Mutating a minibinder against a DUF3168 domain-containing protein

Target, a DUF3168 domain-containing protein: MKYMMIEVYEAIKNDTTIASLVDSDRIKFFEAPETLDTSKPFIIIDSTLGPSTSAYFAANKEMSKQFSYQINVESTNYLTTKKIAKAVQDVMRKMEFGQLTGGLDTYFAETKRYVDARRYRKNTKIHDTDY

Starting minibinder: GPRRREVIVTRTREIFLVFRGPPRPKYILLDPDGGEVVKVSAENLDGDSEVVVIARPNFLFVRLKNPTDKPTRVRITVEFDVVVVED

The predicted pose of the binder on its target:
Amino acid sequence: MKYMMIEVYEAIKNDTTIASLVDSDRIKFFEAPETLDTSKPFIIIDSTLGPSTSAYFAANKEMSKQFSYQINVESTNYLTTKKIAKAVQDVMRKMEFGQLTGGLDTYFAETKRYVDARRYRKNTKIHDTDY
Amino acid sequence: GPRRREVIVTRTREIFLVFRGPPRPKYILLDPDGGEVVKVSAENLDGDSEVVVIARPNFLFVRLKNPTDKPTRVRITVEFDVVVVED
Repeated sequence: MKYMMIEVYEAIKNDTTIASLVDSDRIKFFEAPETLDTSKPFIIIDSTLGPSTSAYFAANKEMSKQFSYQINVESTNYLTTKKIAKAVQDVMRKMEFGQLTGGLDTYFAETKRYVDARRYRKNTKIHDTDY
Repeated sequence: GPRRREVIVTRTREIFLVFRGPPRPKYILLDPDGGEVVKVSAENLDGDSEVVVIARPNFLFVRLKNPTDKPTRVRITVEFDVVVVED
């Protein structure tokens, strides 16, 4: 039994470019916990913020197992945020995730951080029993 | 020329969130399927803290106004108007 979200986490954590920019204990699931020092770069991997599976099924008609993640990269530095987000994109592409259209690339004055948020989706065939 | 009749169809999407501890904001990317977002509403399912929503065409910024010690479920409802052509 494989757990795709753990595989995504491990791939991101083990990427040498990401590791040079984001400490591994700053890659979190679902939300940034209060104990996290948000003055340093961090990554949030969240499986709960995507379109519903039924919407995908209705649009495609193909029976498949779907894995969707929103991955947020945040830091106080624009170029650092972009470098990390690019490295995450490359990791996800190597894992055969497609990047969905749309996304967020902006500065929020409320948090004083740059945010790059993108969604990634991977479909497996219904006969794929690994997941 | 061909006769066309445009009908507006409203579609609804629900998003369920859980805020744990003092809440940090969540950024929710939207894909309205070529429609136009016409309404966003939010409901705190577990308490009275106001849900703050800032809506943009492609995302929502969401946080609780007053944090709580307990996990707090929130329902976000997004309504889209889609123009459909009838023959």

All the structures and binding outcomes here are predictions, with no experimental measurement behind them.

Step 1. Binding was evaluated for the binder mutations V18→T, P22→R and Y27→N, which together hurt predicted binding and left no reliable pose. Y27, on the binder's second strand, had made a backbone hydrogen bond to target Q70 and laid its ring against L104, F108 and V115. A small polar asparagine could hardly cover that hydrophobic patch, making it a likely culprit. However, loop residue P22 had also rested on target E34, and V18 had grazed E31. The starting sequence remained the working design.

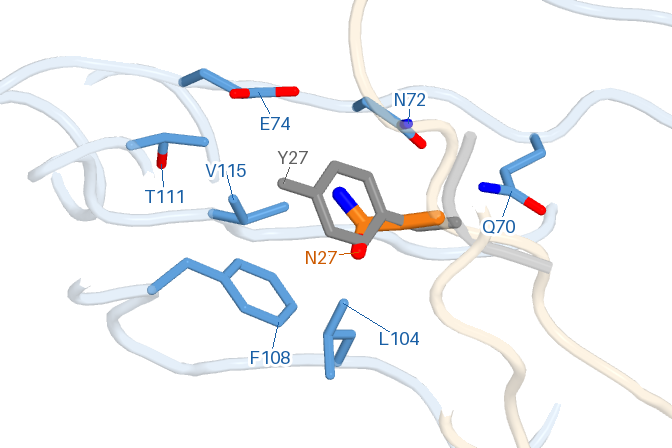
Y27→N beside target Q70, L104, F108 and V115, with the old side chain gray, the new one orange and target residues blue. Throughout, dashed lines are the polar contacts of just the one model drawn; the discussion ignores those that don't recur across predictions.

Step 2. The sequence containing P22→E, R24→L and R63→K was predicted to bind with about unchanged tightness. In the binder's loop, E22 only brushed target P33 and E34. L24 gave up the arginine's contacts with target E34 but kept A32 and reached T38 and F42. On the fifth strand, K63 did not maintain the salt bridge to target E110, while binder P25 and F61 picked up T111. New packing may have offset the lost polar contacts. The mutations were not kept.

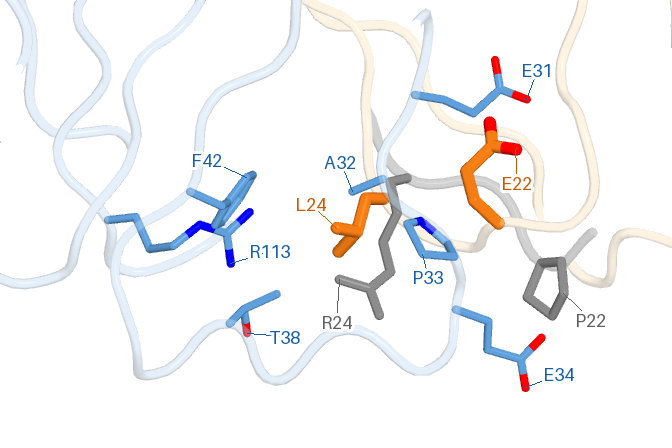
R24→L and P22→E near target A32, P33, E34, T38 and F42.

Step 3. On this prediction, R24→M with Y27→N would make binding weaker. Again the binder could not be placed with confidence. Position 24 had just accepted leucine, another hydrophobic residue, whereas both variants carrying N27 had lost their pose. That pointed to the missing aromatic ring, though neither variant tested it alone.

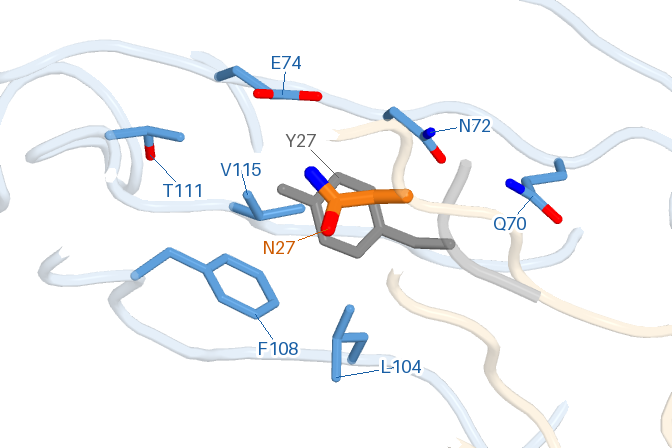
Y27→N with target Q70, L104, F108 and V115 among the surrounding residues.

Step 4. F16→L with I28→N appeared to impair modelled binding, and no dependable complex emerged. F16, on the binder's first strand, had no persistent contact with the target, while I28, on the second, had leaned against target L49. Asparagine is a poor partner for leucine and favors a strand less than isoleucine does. Either mutation might also have disturbed the binder's own fold.

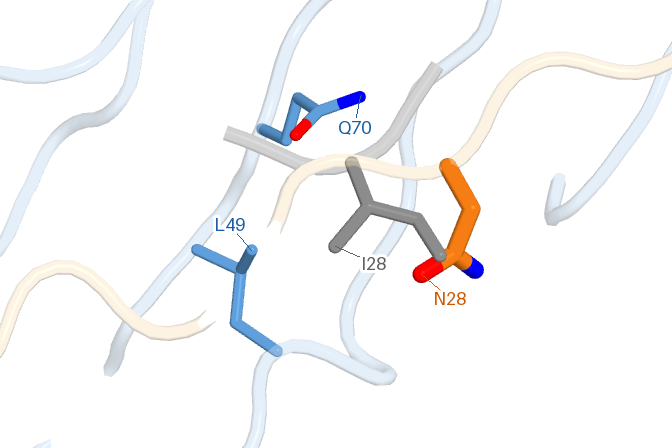
I28→N near target L49 and Q70.

Step 5. Taken together, R24→Q, L29→I and I54→R helped predicted binding. Q24 kept the contact with target A32, let go of E34, reached T38 and hydrogen-bonded to R113, a more comfortable neighbor for a neutral amide than for another arginine. I29 occupied the same site as the leucine, against target Q70, G103 and A117 through R119, and its β-branching may have suited the strand. On the fourth strand, where isoleucine had made no lasting contact, R54 formed a salt bridge with target E110. Binder P25 also gained target T111. The credit could not be divided, and all three mutations entered the working design.

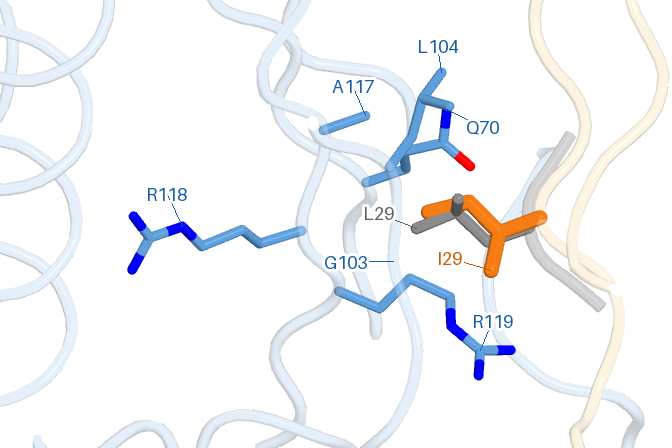
L29→I among target Q70, G103, A117, R118 and R119.

Step 6. The sequence containing Q24→N and F59→L was predicted to bind far more loosely, with no trustworthy pose. Asparagine is a methylene shorter than glutamine and may have fallen short of target R113 and T38. F59, on the binder's fifth strand, had shared target L104 and F108 with Y27, so leucine took an aromatic ring away from that patch. Either loss could have contributed.

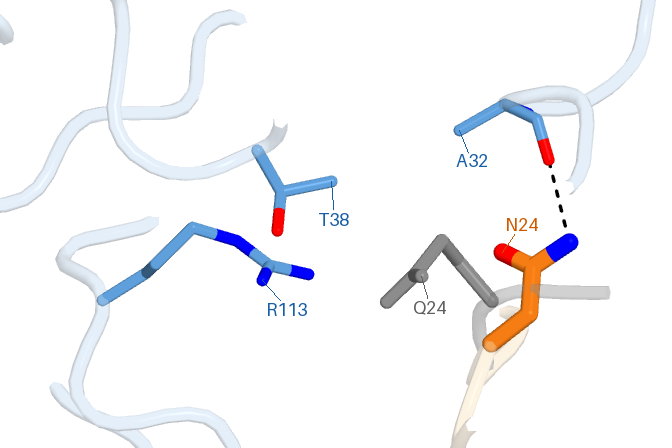
Q24→N near target A32, T38 and R113.

Step 7. By the prediction, L17→I with N58→Y would weaken binding. Binder position 17 made only glancing contact with target L49 before and after. The clearer change was in a binder loop, where N58 had hydrogen-bonded to the backbone of target G103 and the tyrosine found no stable partner. An exposed backbone at glycine probably suited the compact amide better than a bulky ring. New contacts from binder R20 and K26 to target F30 did not make up the difference.

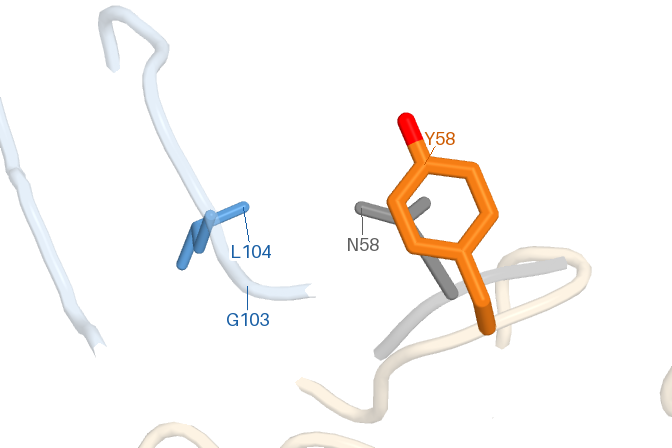
N58→Y beside target G103 and L104.

Step 8. R20→Y with F59→M appeared to impair binding in the model. In the binder's loop, Y20 kept the backbone hydrogen bond to target E31 but lost the arginine's packing there, along with a positive charge near that acid. M59 still touched target L104 but no longer F108, and binder I29 slipped off R118. Hydrogen bonds appeared from binder Y27 to target E74 and from binder R56 to target T106, but seemingly counted for less than the lost packing.

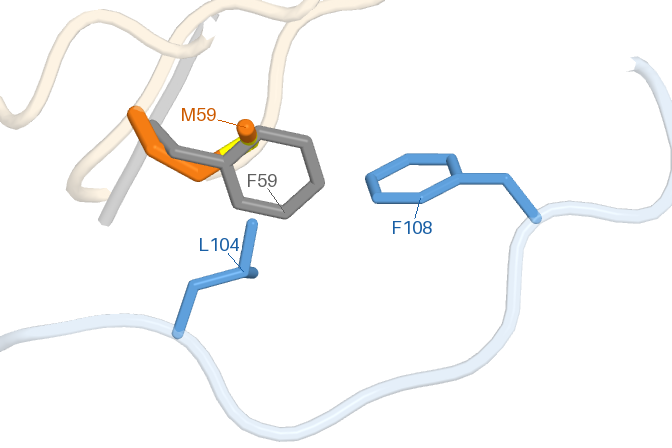
F59→M beside target L104 and F108.

Step 9. Binding was next evaluated for P22→H and K26→E, which greatly hurt the predicted interaction and left the pose uncertain. K26, on the binder's second strand, had formed a salt bridge with target E31, so the charge reversal would have set one carboxylate against another. P22 had rested on target E34 and shared a backbone hydrogen bond with it, and histidine may have loosened that loop. Repulsion was the simplest explanation, though it was not isolated.

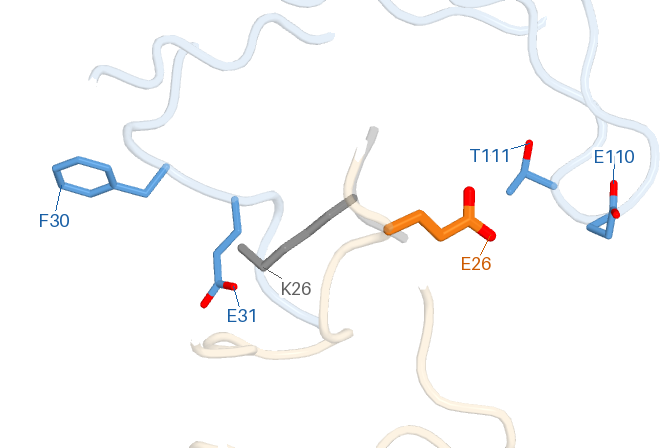
K26→E, overlaid on the working design's pose, near target F30, E31, E110 and T111.

Step 10. The sequence containing Y27→P and I29→L was expected to bind much more loosely, and it had no convincing placement. L29 merely restored the starting residue, which had made the same contacts as isoleucine, so suspicion fell on the proline. It removed the ring that covered target L104, F108 and V115. Lacking an amide hydrogen, it could also have disrupted the binder's strand and its backbone bond to target Q70.

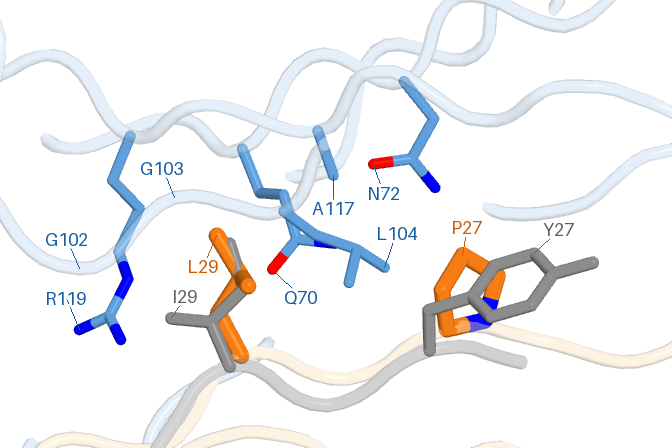
I29→L and Y27→P near target Q70, G103, L104, A117 and R119.

Step 11. On this prediction, Y27→L, I29→L and F61→Y would make binding far weaker. No reliable pose survived. Leucine at 27 preserved hydrophobicity and a normal backbone, which suggested that the site needed the tyrosine's broad, flat shape as well. That inference was tentative, since position 29 changed too and Y61 added a hydroxyl to a fifth-strand ring that had lain against target F108 and E110.

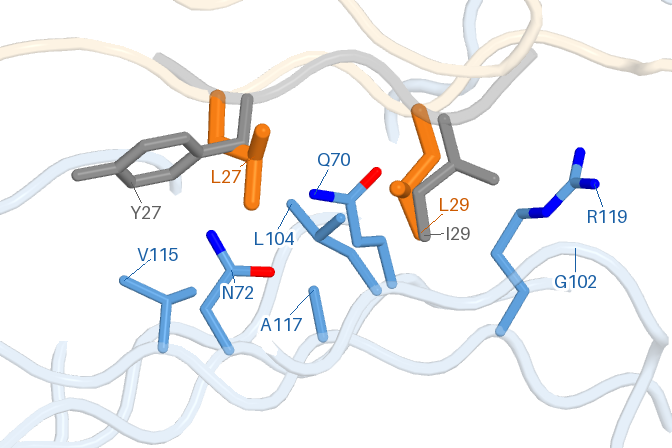
I29→L and Y27→L near target Q70, L104, V115, A117 and R119.

Step 12. P23→L with F61→R appeared to improve predicted binding greatly. R61 still lay against target F108 and now formed a salt bridge with E110, as binder R54 lost its own. Arginine suits such a boundary, offering a long aliphatic stem to the ring and a charge to the acid. In the loop, P23 had only grazed target A32, whereas L23 packed against E31. Binder Q24 gained hydrogen bonds to the backbone of target A32, P33 and E34, although P25 left T111. Removing the proline may have let the loop settle closer. Both mutations were carried forward, their separate contributions unknown.

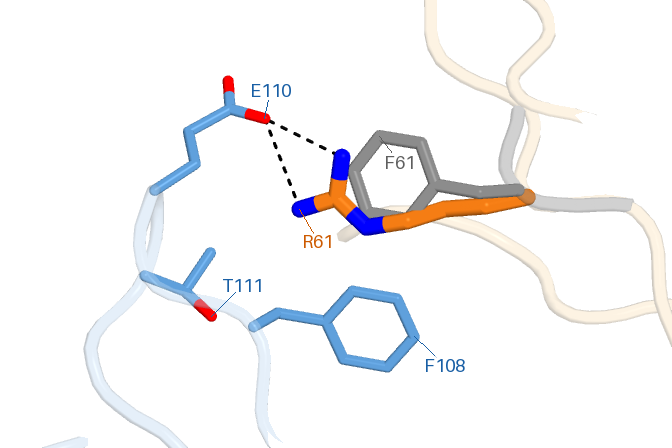
F61→R beside target F108, E110 and T111.

Step 13. The combination of P22→K, L23→R and R63→H hurt computed binding badly. K22 still touched target E34 but lost the backbone hydrogen bond, and R23 left E31 and scarcely reached E34. Binder Q24 lost its newly gained bonds to the target backbone, and H63 made no salt bridge with E110. Since that bridge had gone without net cost in step 2, the loop was the likelier problem. Its shape seemed to matter more than extra positive charge near the target's glutamates.

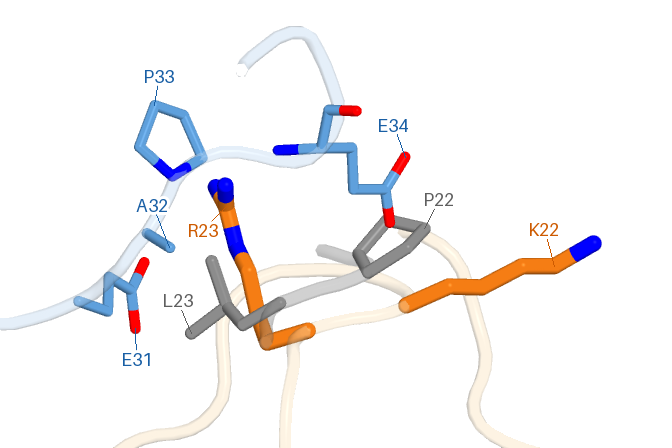
L23→R and P22→K along target E31, A32, P33 and E34.

Step 14. The sequence containing L23→S and R63→N was predicted to bind more tightly. S23 stayed against target E31, and N63 gave up the salt bridge to E110, which again looked dispensable. The loop's contacts shifted: binder R20 and G21 gained backbone hydrogen bonds to target E31, and R20 packed against F30. Binder Q24 released target P33 and E34 but kept its backbone bond with A32. The small serine may have allowed this closer fit around E31. Both mutations joined the working design.

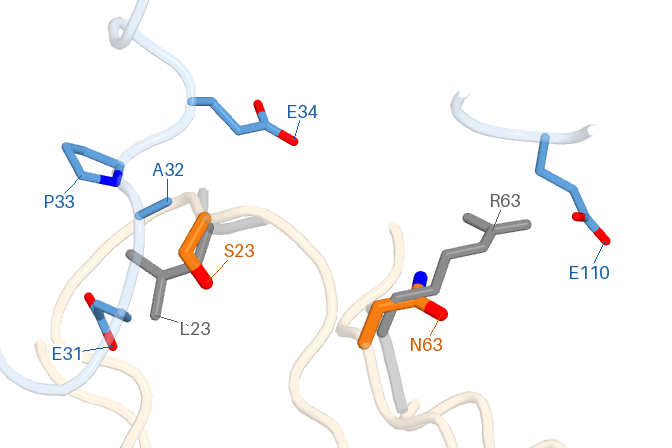
L23→S and R63→N with target E31, A32, P33, E34 and E110.

Step 15. According to the prediction, R20→S with F59→L would make binding much weaker. S20 hydrogen-bonded to target E31 but lost the arginine's packing against F30 and E31, and binder G21 lost its backbone bond there. L59 still touched target L104 and F108, though presumably over less area. Farther away, binder D31 lost a salt bridge to target R119 and binder P32 left T101. Gains at target E34, T106 and T111 did not compensate. Both F59→L variants had now fared very poorly, each with a second mutation.

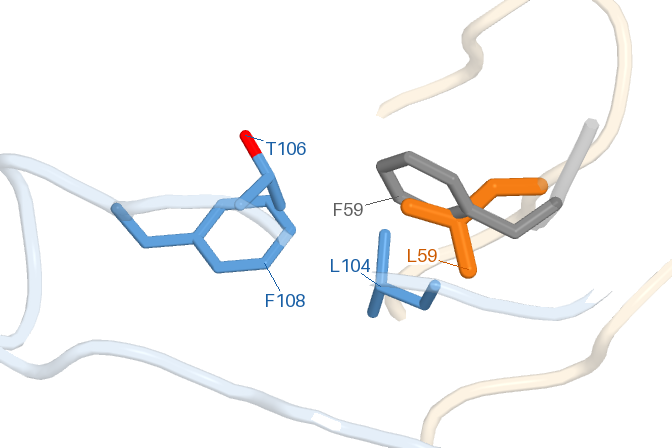
F59→L near target L104, T106 and F108.

Step 16. R20→M, G21→K and F59→M together appeared to impair modelled binding. M20 and K21 kept their backbone bonds to target E31, but the arginine's packing on F30 and E31 was gone. M59 retained target L104 and F108, while binder P32 came away from T101 and G102. Hydrogen bonds gained by binder Q24 and R56 did not rescue the design. As in the previous step, the partners at position 59 were unchanged, so the contacts alone could not establish its role.

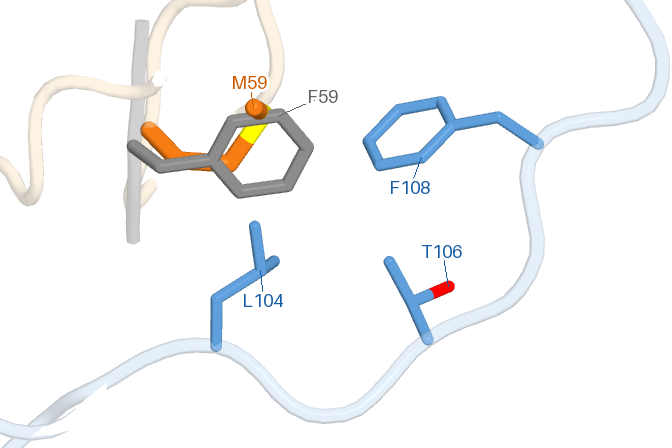
F59→M near target L104, T106 and F108.

Step 17. Binding was evaluated for R20→Q and Q24→R, which hurt the predicted interaction. Q20 held on to target E31 but lost F30. R24 kept target A32 and T38 and added hydrogen bonds to the backbone of E34 and L36, but gave up the bond to R113. Binder R61 also regained a salt bridge with target E110. These gains left the decline only partly explained by the contacts. Plausible costs were the lost charge beside target E31 and the return of a positive charge near R113.

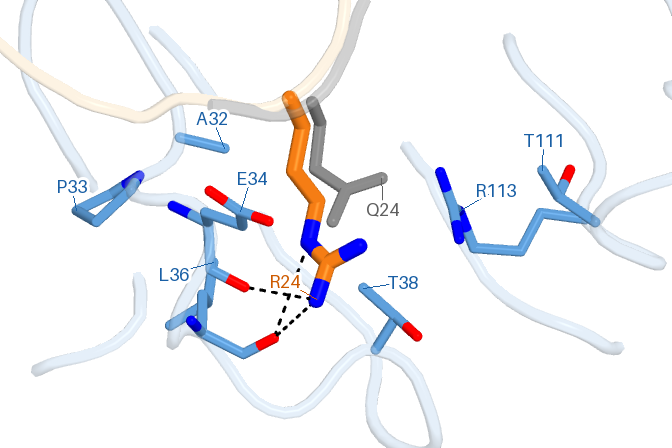
Q24→R among target A32, E34, L36, T38 and R113.

The best design overall came from step 14 and carried P23→S, R24→Q, L29→I, I54→R, F61→R and R63→N. It had a confidently modelled interface and was predicted to bind far better than the start.

Final minibinder: GPRRREVIVTRTREIFLVFRGPSQPKYIILDPDGGEVVKVSAENLDGDSEVVVRARPNFLRVNLKNPTDKPTRVRITVEFDVVVVED

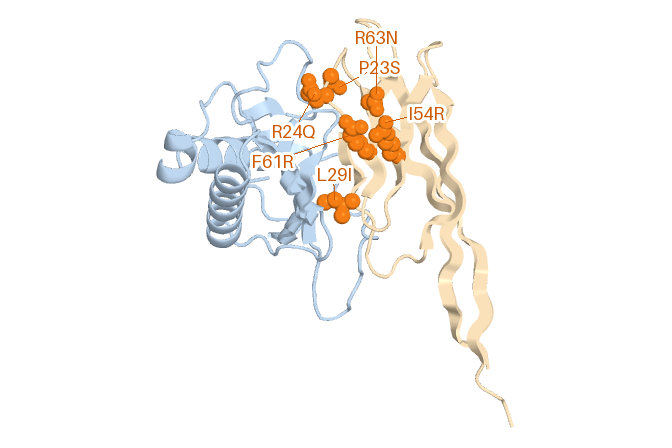
The whole final complex, with the target pale blue, the binder pale orange and the side chains that differ from the start as orange spheres.

Because mutations always came in groups, the preferences at single positions remain inferences. The predictions favored aromatic rings at binder Y27 and F59 over the target's hydrophobic patch at L104 and F108, with Y27 also reaching V115 and bonding through its backbone to Q70. Around them, they favored a branched hydrophobic residue at binder 29 against target A117 through R119 and a compact amide at binder 58 for the G103 backbone. Binder D31 and P32 extended this edge to target R119, T101 and G102. Target E110 was best met by arginines at binder 54 and 61. The final model had R54 making the salt bridge and R61 lying on F108, and position 63 needed no charge.

Along the target's F30 to E34 loop, the predictions favored close backbone pairing, with binder R20 and K26 flanking target E31, G21 and P22 retained, a small serine at 23 and a neutral glutamine at 24 reaching target R113. They disfavored variants that replaced either aromatic ring or R20, put asparagine at 28, placed an acid at 26, or loaded positions 22 and 23 with positive charge. Extra hydrogen bonds repeatedly failed to improve predicted binding when packing was lost.